Q: The target is tRNA 2-thiouridine synthesizing protein A: MSVDLDCTGLLCPLPVIKLAKTLPTVAVGDTVTVLADDPAAATDIPAWCRMRSQELVSASENQYVVRRVS

The starting minibinder is: SLSPRQRRRRYIRYLIRAVRAILNAGEDSEDAFKVMVDRGLIRAKSSSQRRLFKRIIREVIGSGAKSYIAMFKELLRKLERLLQ

Here is the predicted structure of the unmutated complex.
């Protein structure tokens, strides 16, 4: 199961805030796909996933797939 | 390479930019505050920066602010004073 989260046009840390609000609403094992075009997201989203022990499934330009693991 | 003082100022400016983005978005939520705390800890490159940030956060929590927006405004004020 995947949920899309459109953060286009939002400055960091707003994409991470929306991700943090959304990830608990999906089941463990499900993914949230974050669309974020602020260049800082390329650093911030992976770092947040590491800090909160969630899985970064993929990261490409402006797209981050995060799996809820807890 | 940057001096310790220059690294501290860069760190503080990074934090200010984040708090301003949160305030401009009108975020008044515990989730936003938790993410801001996470961001300050992730970005700290030294124990000195981490201790500074933790101290400021404790002061903001203890300030008697009645909303997360008020907490972010107090946080911004404290950070801006460090650059003066």
């Amino acid at each position: 199961m995947s949920v899309d989260l459109d953060c286009t046009g939002l400055l960091c840390p707003l994409p991470v805030i929306k991700l943090a609000k959304t990830l608990p609403t999906v089941a463990v094992g499900d993914t949230v796909t974050v669309l974020a075009d602020d260049p800082a997201a390329a650093t911030d989203i992976p770092a947040w996933c590491r800090m909160r022990s969630q899985e970064l499934v993929s990261a490409s330009e402006n797209q981050y797939v995060v799996r809820r693991v807890s | 390479s940057l001096s310790p003082r220059q690294r501290r100022r860069r760190y503080i400016r990074y934090l200010i930019r984040a708090v301003r983005a949160i305030l401009n978005a009108g975020e008044d939520s515990e989730d936003a505050f938790k993410v801001m705390v996470d961001r300050g800890l992730i970005r700290a490159k030294s124990s000195s920066q981490r201790r500074l940030f933790k101290r400021i956060i404790r002061e903001v929590i203890g300030s008697g602010a009645k909303s997360y927006i008020a907490m972010f405004k107090e946080l911004l004020r404290k950070l801006e004073r460090l650059l003066q």

All structures and binding outcomes here come from computation, not experiment. What does the binder substitution A32V do?

A: It is predicted to bind far worse. A32, in helix 2, sits against the target's I17, and with valine the binder cannot be placed reliably. The fit may be too close for a branched side chain. The starting design remains the template, the best design so far, on which each variant is built.

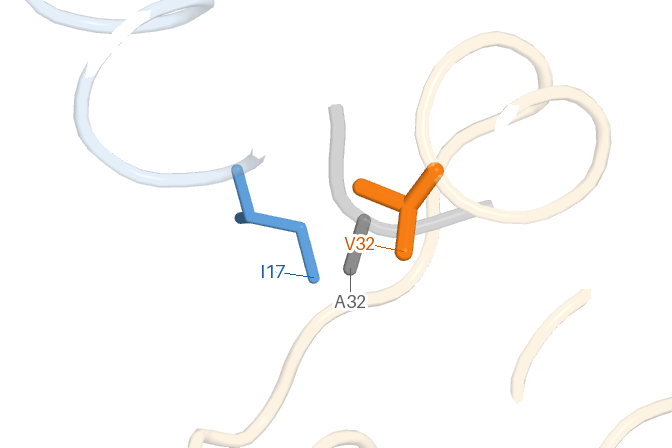
A32V beside the target's I17, with the old side chain gray, the new one orange and target residues blue. The close-ups each come from a single predicted structure, whose polar contacts are dashed; some don't hold up in repeat predictions, and the text doesn't count them.

Q: What about V35R, in the same helix?

A: Computed binding drops sharply. Valine nestles against the target's V16 and I17, whereas the arginine variant has no dependable binding mode. A long, charged side chain probably suits this hydrophobic patch poorly.

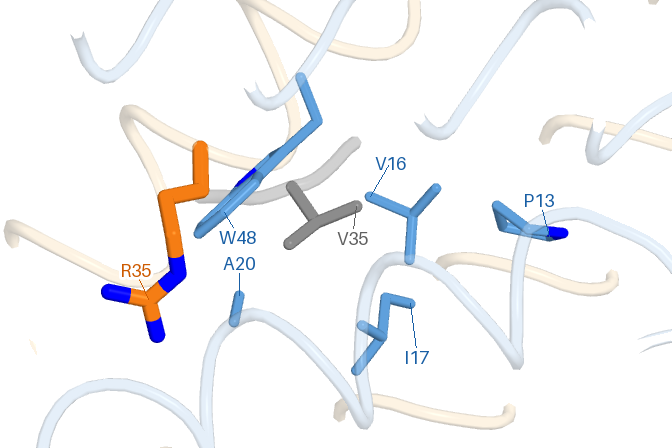
V35R with the target's P13, V16, I17, A20 and W48.

Q: And D31A, also in helix 2?

A: It is predicted to be neutral, so the template stays. Alanine rests against the target's K21 just as aspartate does, suggesting that the negative charge here adds little despite the nearby lysine.

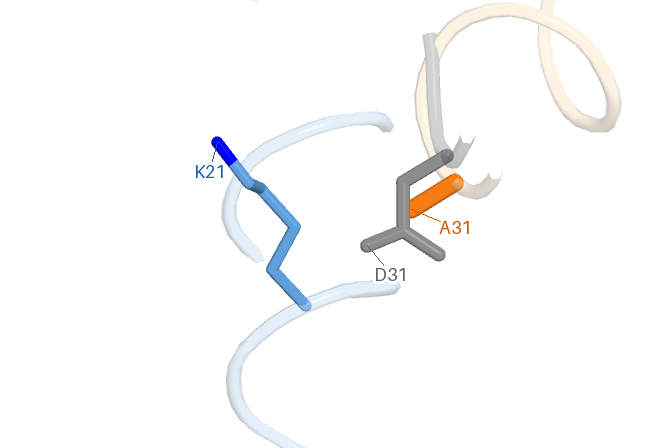
D31A beside the target's K21.

Q: How does I42K fare, farther along that helix?

A: It is predicted to impair binding. Isoleucine meets the target's A47 and M51. Lysine keeps A47, loses M51 and brings its positive charge near the target's R50. Lost packing and repulsion plausibly outweigh a new contact between the binder's E27 and the target's I17.

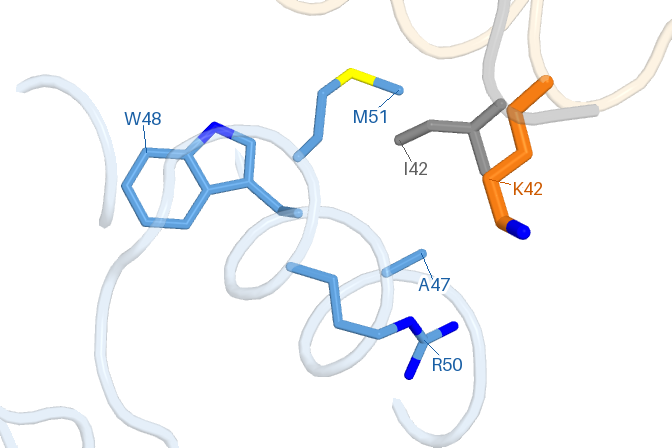
I42K with the target's A47, W48, R50 and M51.

Q: What happens with A32T?

A: Computed binding falls steeply. Alanine's fit against the target's I17 gives way to an uncertain complex. Threonine branches just as valine does, so crowding is again a likely cause.

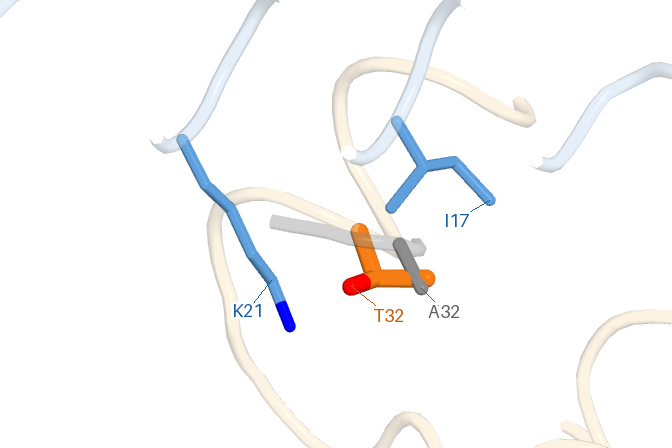
A32T with the target's I17 and K21.

Q: And with V35F?

A: This variant is predicted to bind much worse, and no reliable arrangement replaces valine's packing with the target's V16 and I17. Phenylalanine is hydrophobic but, like arginine, much larger than valine, which points to a size limit.

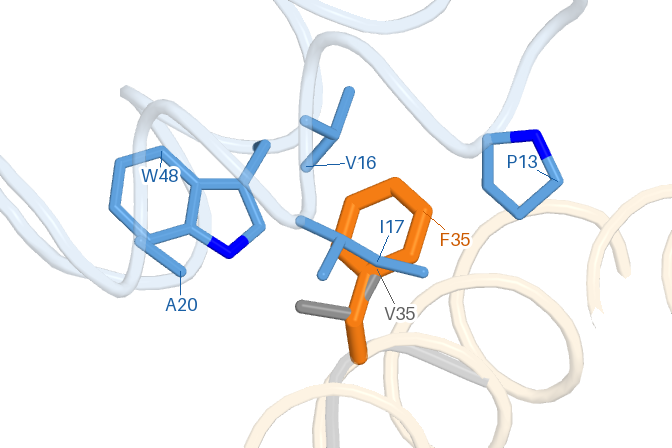
V35F laid onto the template's pose, with the target's P13, V16, I17, A20 and W48.

Q: What does S29E do, in the loop between helices 1 and 2?

A: It is predicted to be strongly deleterious. Serine only grazes the target's K21, yet with glutamate the binder's placement becomes doubtful. So faint a contact doesn't explain the loss; serine may help shape the loop.

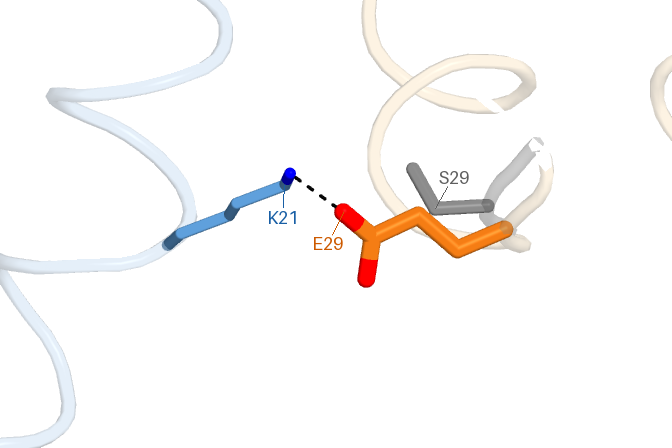
S29E beside the target's K21.

Q: Back in helix 2, how about A32R?

A: It is predicted to diminish binding greatly. Where alanine tucks against the target's I17, arginine yields no convincing complex. Together with valine and threonine, this suggests there is room only for a very small side chain.

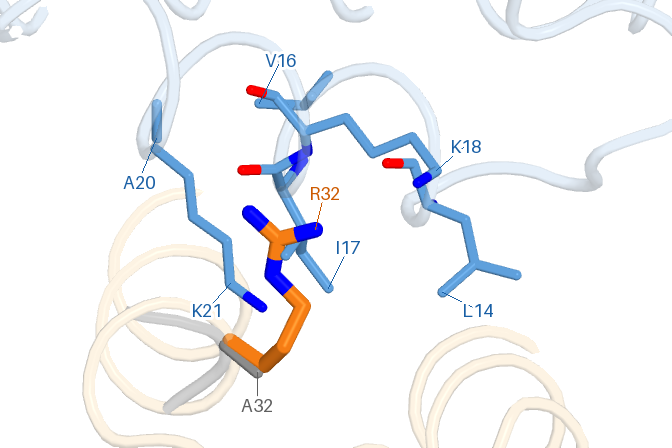
A32R laid onto the template's pose, with target residues including I17, A20 and K21.

Q: What about the loop substitution E27Y?

A: Computed binding goes far down. Glutamate forms a salt bridge with the target's K21, which uncharged tyrosine cannot make, and the variant's position on the target is unclear. The lost charge pairing may be responsible, though the ring's bulk could contribute.

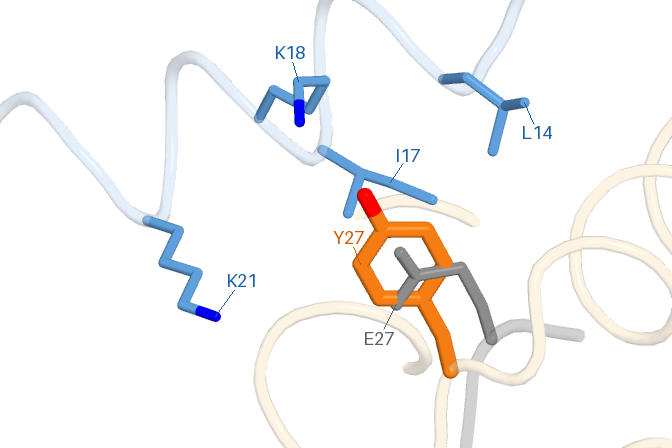
E27Y with the target's L14, I17, K18 and K21.

Q: And D31W?

A: It is predicted to bind far worse. Aspartate lies against the target's K21, but tryptophan leaves no trustworthy picture of the interface. Since alanine is tolerated here, bulk is a likelier culprit than loss of charge.

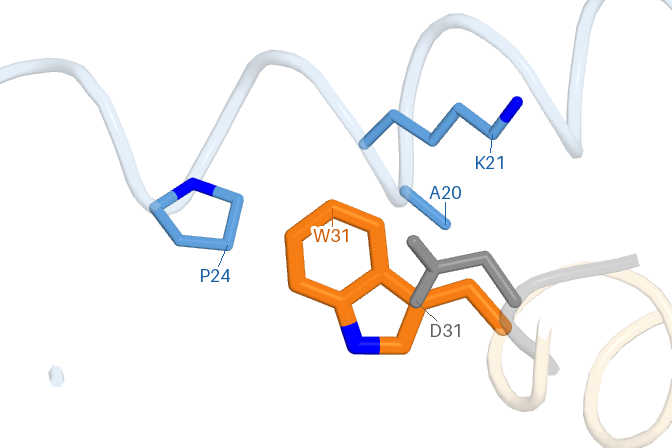
D31W with the target's A20, K21 and P24.

Q: Turning to helix 1, what does Y14S do?

A: It is predicted to boost binding greatly, and this variant becomes the template. Tyrosine only brushes the target's D44, and serine makes no consistent target contact. Elsewhere, however, the binder's D38 gains a hydrogen bond and packing with the target's W48. Removing the large ring may let helix 2 settle more snugly, an indirect benefit of trimming a side chain at the edge of the interface.

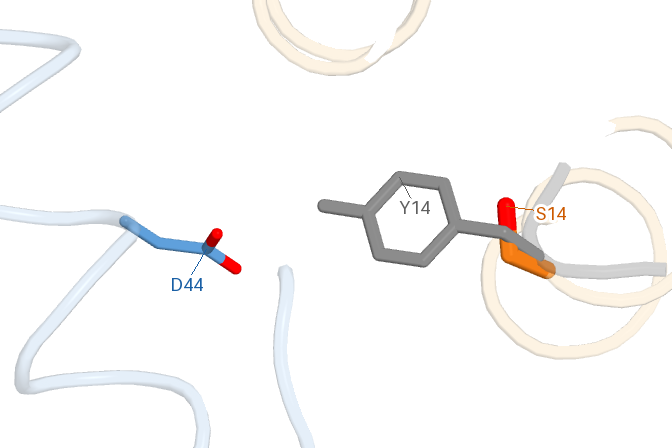
Y14S with the target's D44.

Q: With S14 in place, how does I22A in helix 1 fare?

A: Computed binding goes down markedly. Isoleucine covers the target's P13 and I17, while alanine just skims the target's L14. The binder's E27 picks up contact with the target's I17, but that apparently cannot replace the lost hydrophobic packing.

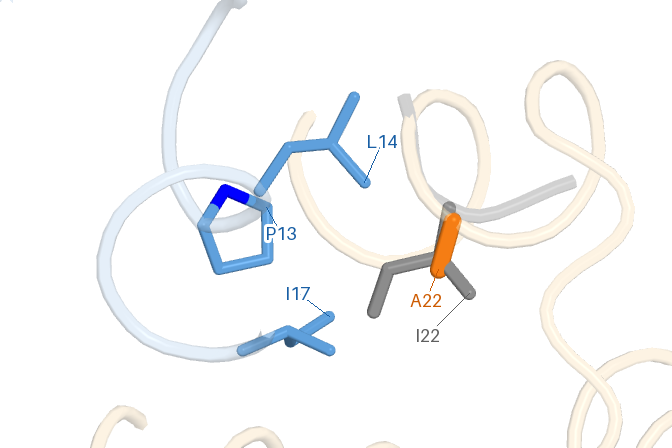
I22A with the target's P13, L14 and I17.

Q: What about S29A in the loop?

A: It is predicted to impair binding severely. Both residues touch the target's K21 only lightly, so the contacts offer no explanation. Since glutamate also fares badly, serine's hydroxyl may support the binder's own conformation, as serines often do near the start of a helix.

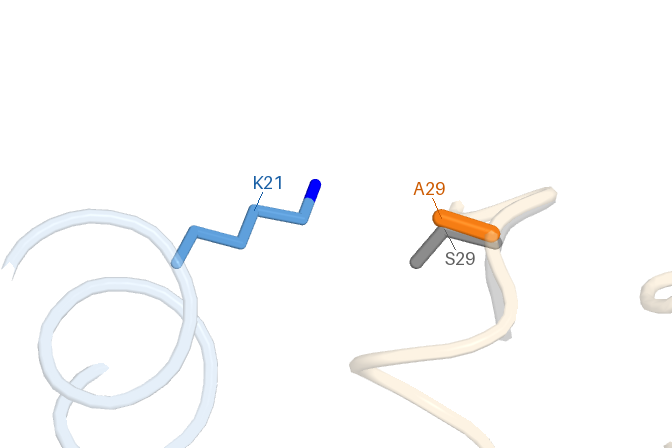
S29A beside the target's K21.

Q: And R39I, in helix 2?

A: This variant is predicted to bind better and becomes the template, keeping S14. Arginine contacts the target's P13 and forms a salt bridge with its D44. Isoleucine gives up the bridge but fits against both residues. A compact nonpolar side chain may serve better here than a flexible charged one, since a salt bridge must offset the cost of taking charges away from water.

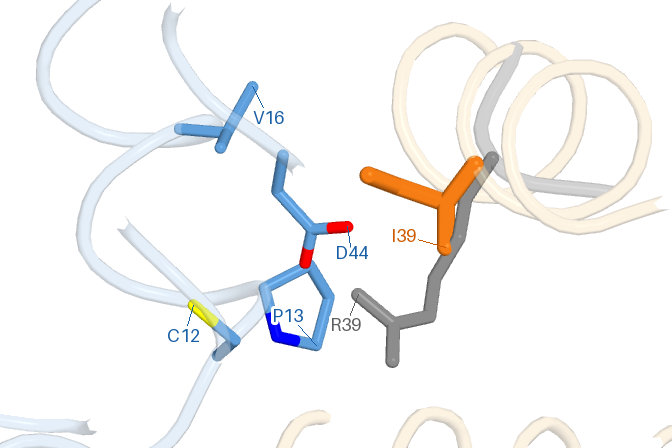
R39I with the target's C12, P13, V16 and D44.

Q: What does A18S do in helix 1?

A: Computed binding is essentially unchanged, and the template keeps alanine. Either residue lies against the target's P13, so the added hydroxyl seems to be accommodated without benefit.

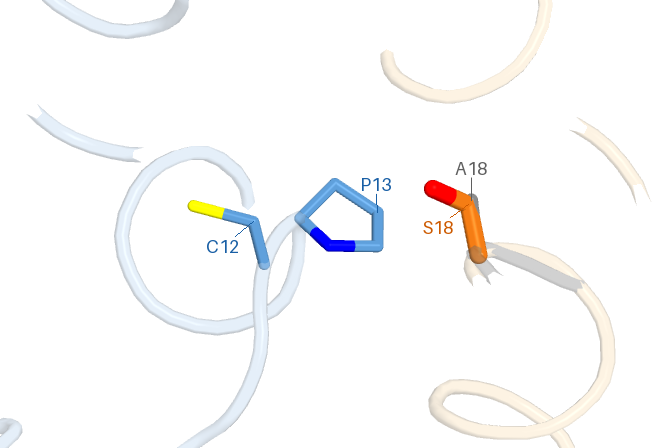
A18S with the target's C12 and P13.

Q: How about R8I, earlier in that helix?

A: It is predicted to be neutral and is not carried forward. Neither arginine nor isoleucine makes lasting contact with the target, which probably explains why so different a side chain matters so little.

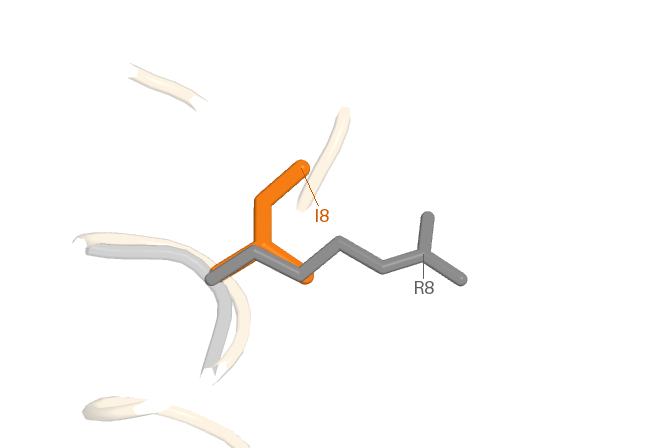
R8I, with no target residue close enough to be drawn.

Q: And I39V?

A: It is predicted to bind about as well, so I39 stays. Valine retains contact with the target's D44 but no longer reaches its P13. That extra reach appears dispensable, consistent with a position that suits compact, branched nonpolar residues.

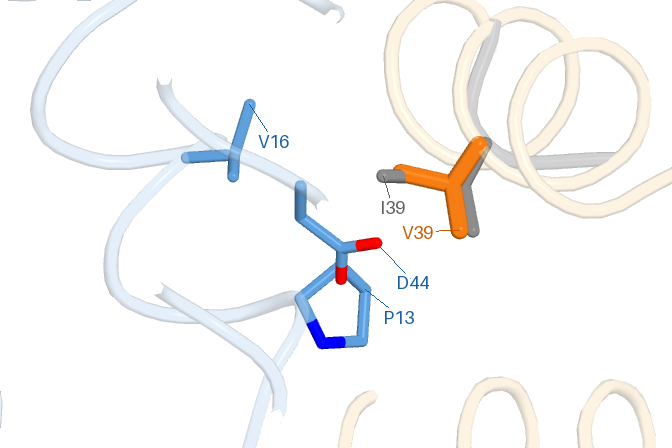
I39V with the target's P13, V16 and D44.

Q: Which design comes out best overall?

A: The one carrying Y14S and R39I, which has a confidently modelled interface and is predicted to bind far better than the start. Its sequence is: SLSPRQRRRRYIRSLIRAVRAILNAGEDSEDAFKVMVDIGLIRAKSSSQRRLFKRIIREVIGSGAKSYIAMFKELLRKLERLLQ

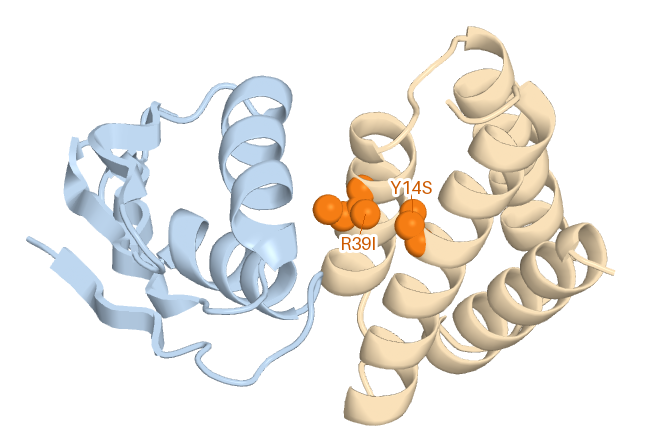
The whole final complex, with the target pale blue, the binder pale orange and the side chains changed by Y14S and R39I as orange spheres.

Q: What does this target want from a binder?

A: The predictions favor closely fitted nonpolar side chains over the target's P13, L14, V16 and I17, supplied by the binder's A18, I22, A25, A32 and V35. Size appears decisive: binder position 22 needs more than alanine, 32 should stay tiny, and 35 suits valine rather than phenylalanine or arginine. Position 18 accepts alanine or serine.

Farther along helix 2, they favor isoleucine or valine at 39, against the target's D44, and a hydrophobic residue at 42, against the target's A47, W48 and M51. Polar contacts complete the modelled interface. The binder's E27 pairs with the target's K21, and the binder's D38 with the target's R52 while hydrogen bonding to W48 on the target. The binder's R43 bridges to the target's D44, although no variant tests positions 25, 38 or 43.

Around the binder's edges, the predictions favor serine over tyrosine at 14 and keeping E27 and S29 in the loop. They disfavor a large aromatic residue at 31 and a positive charge at 42, near the target's R50.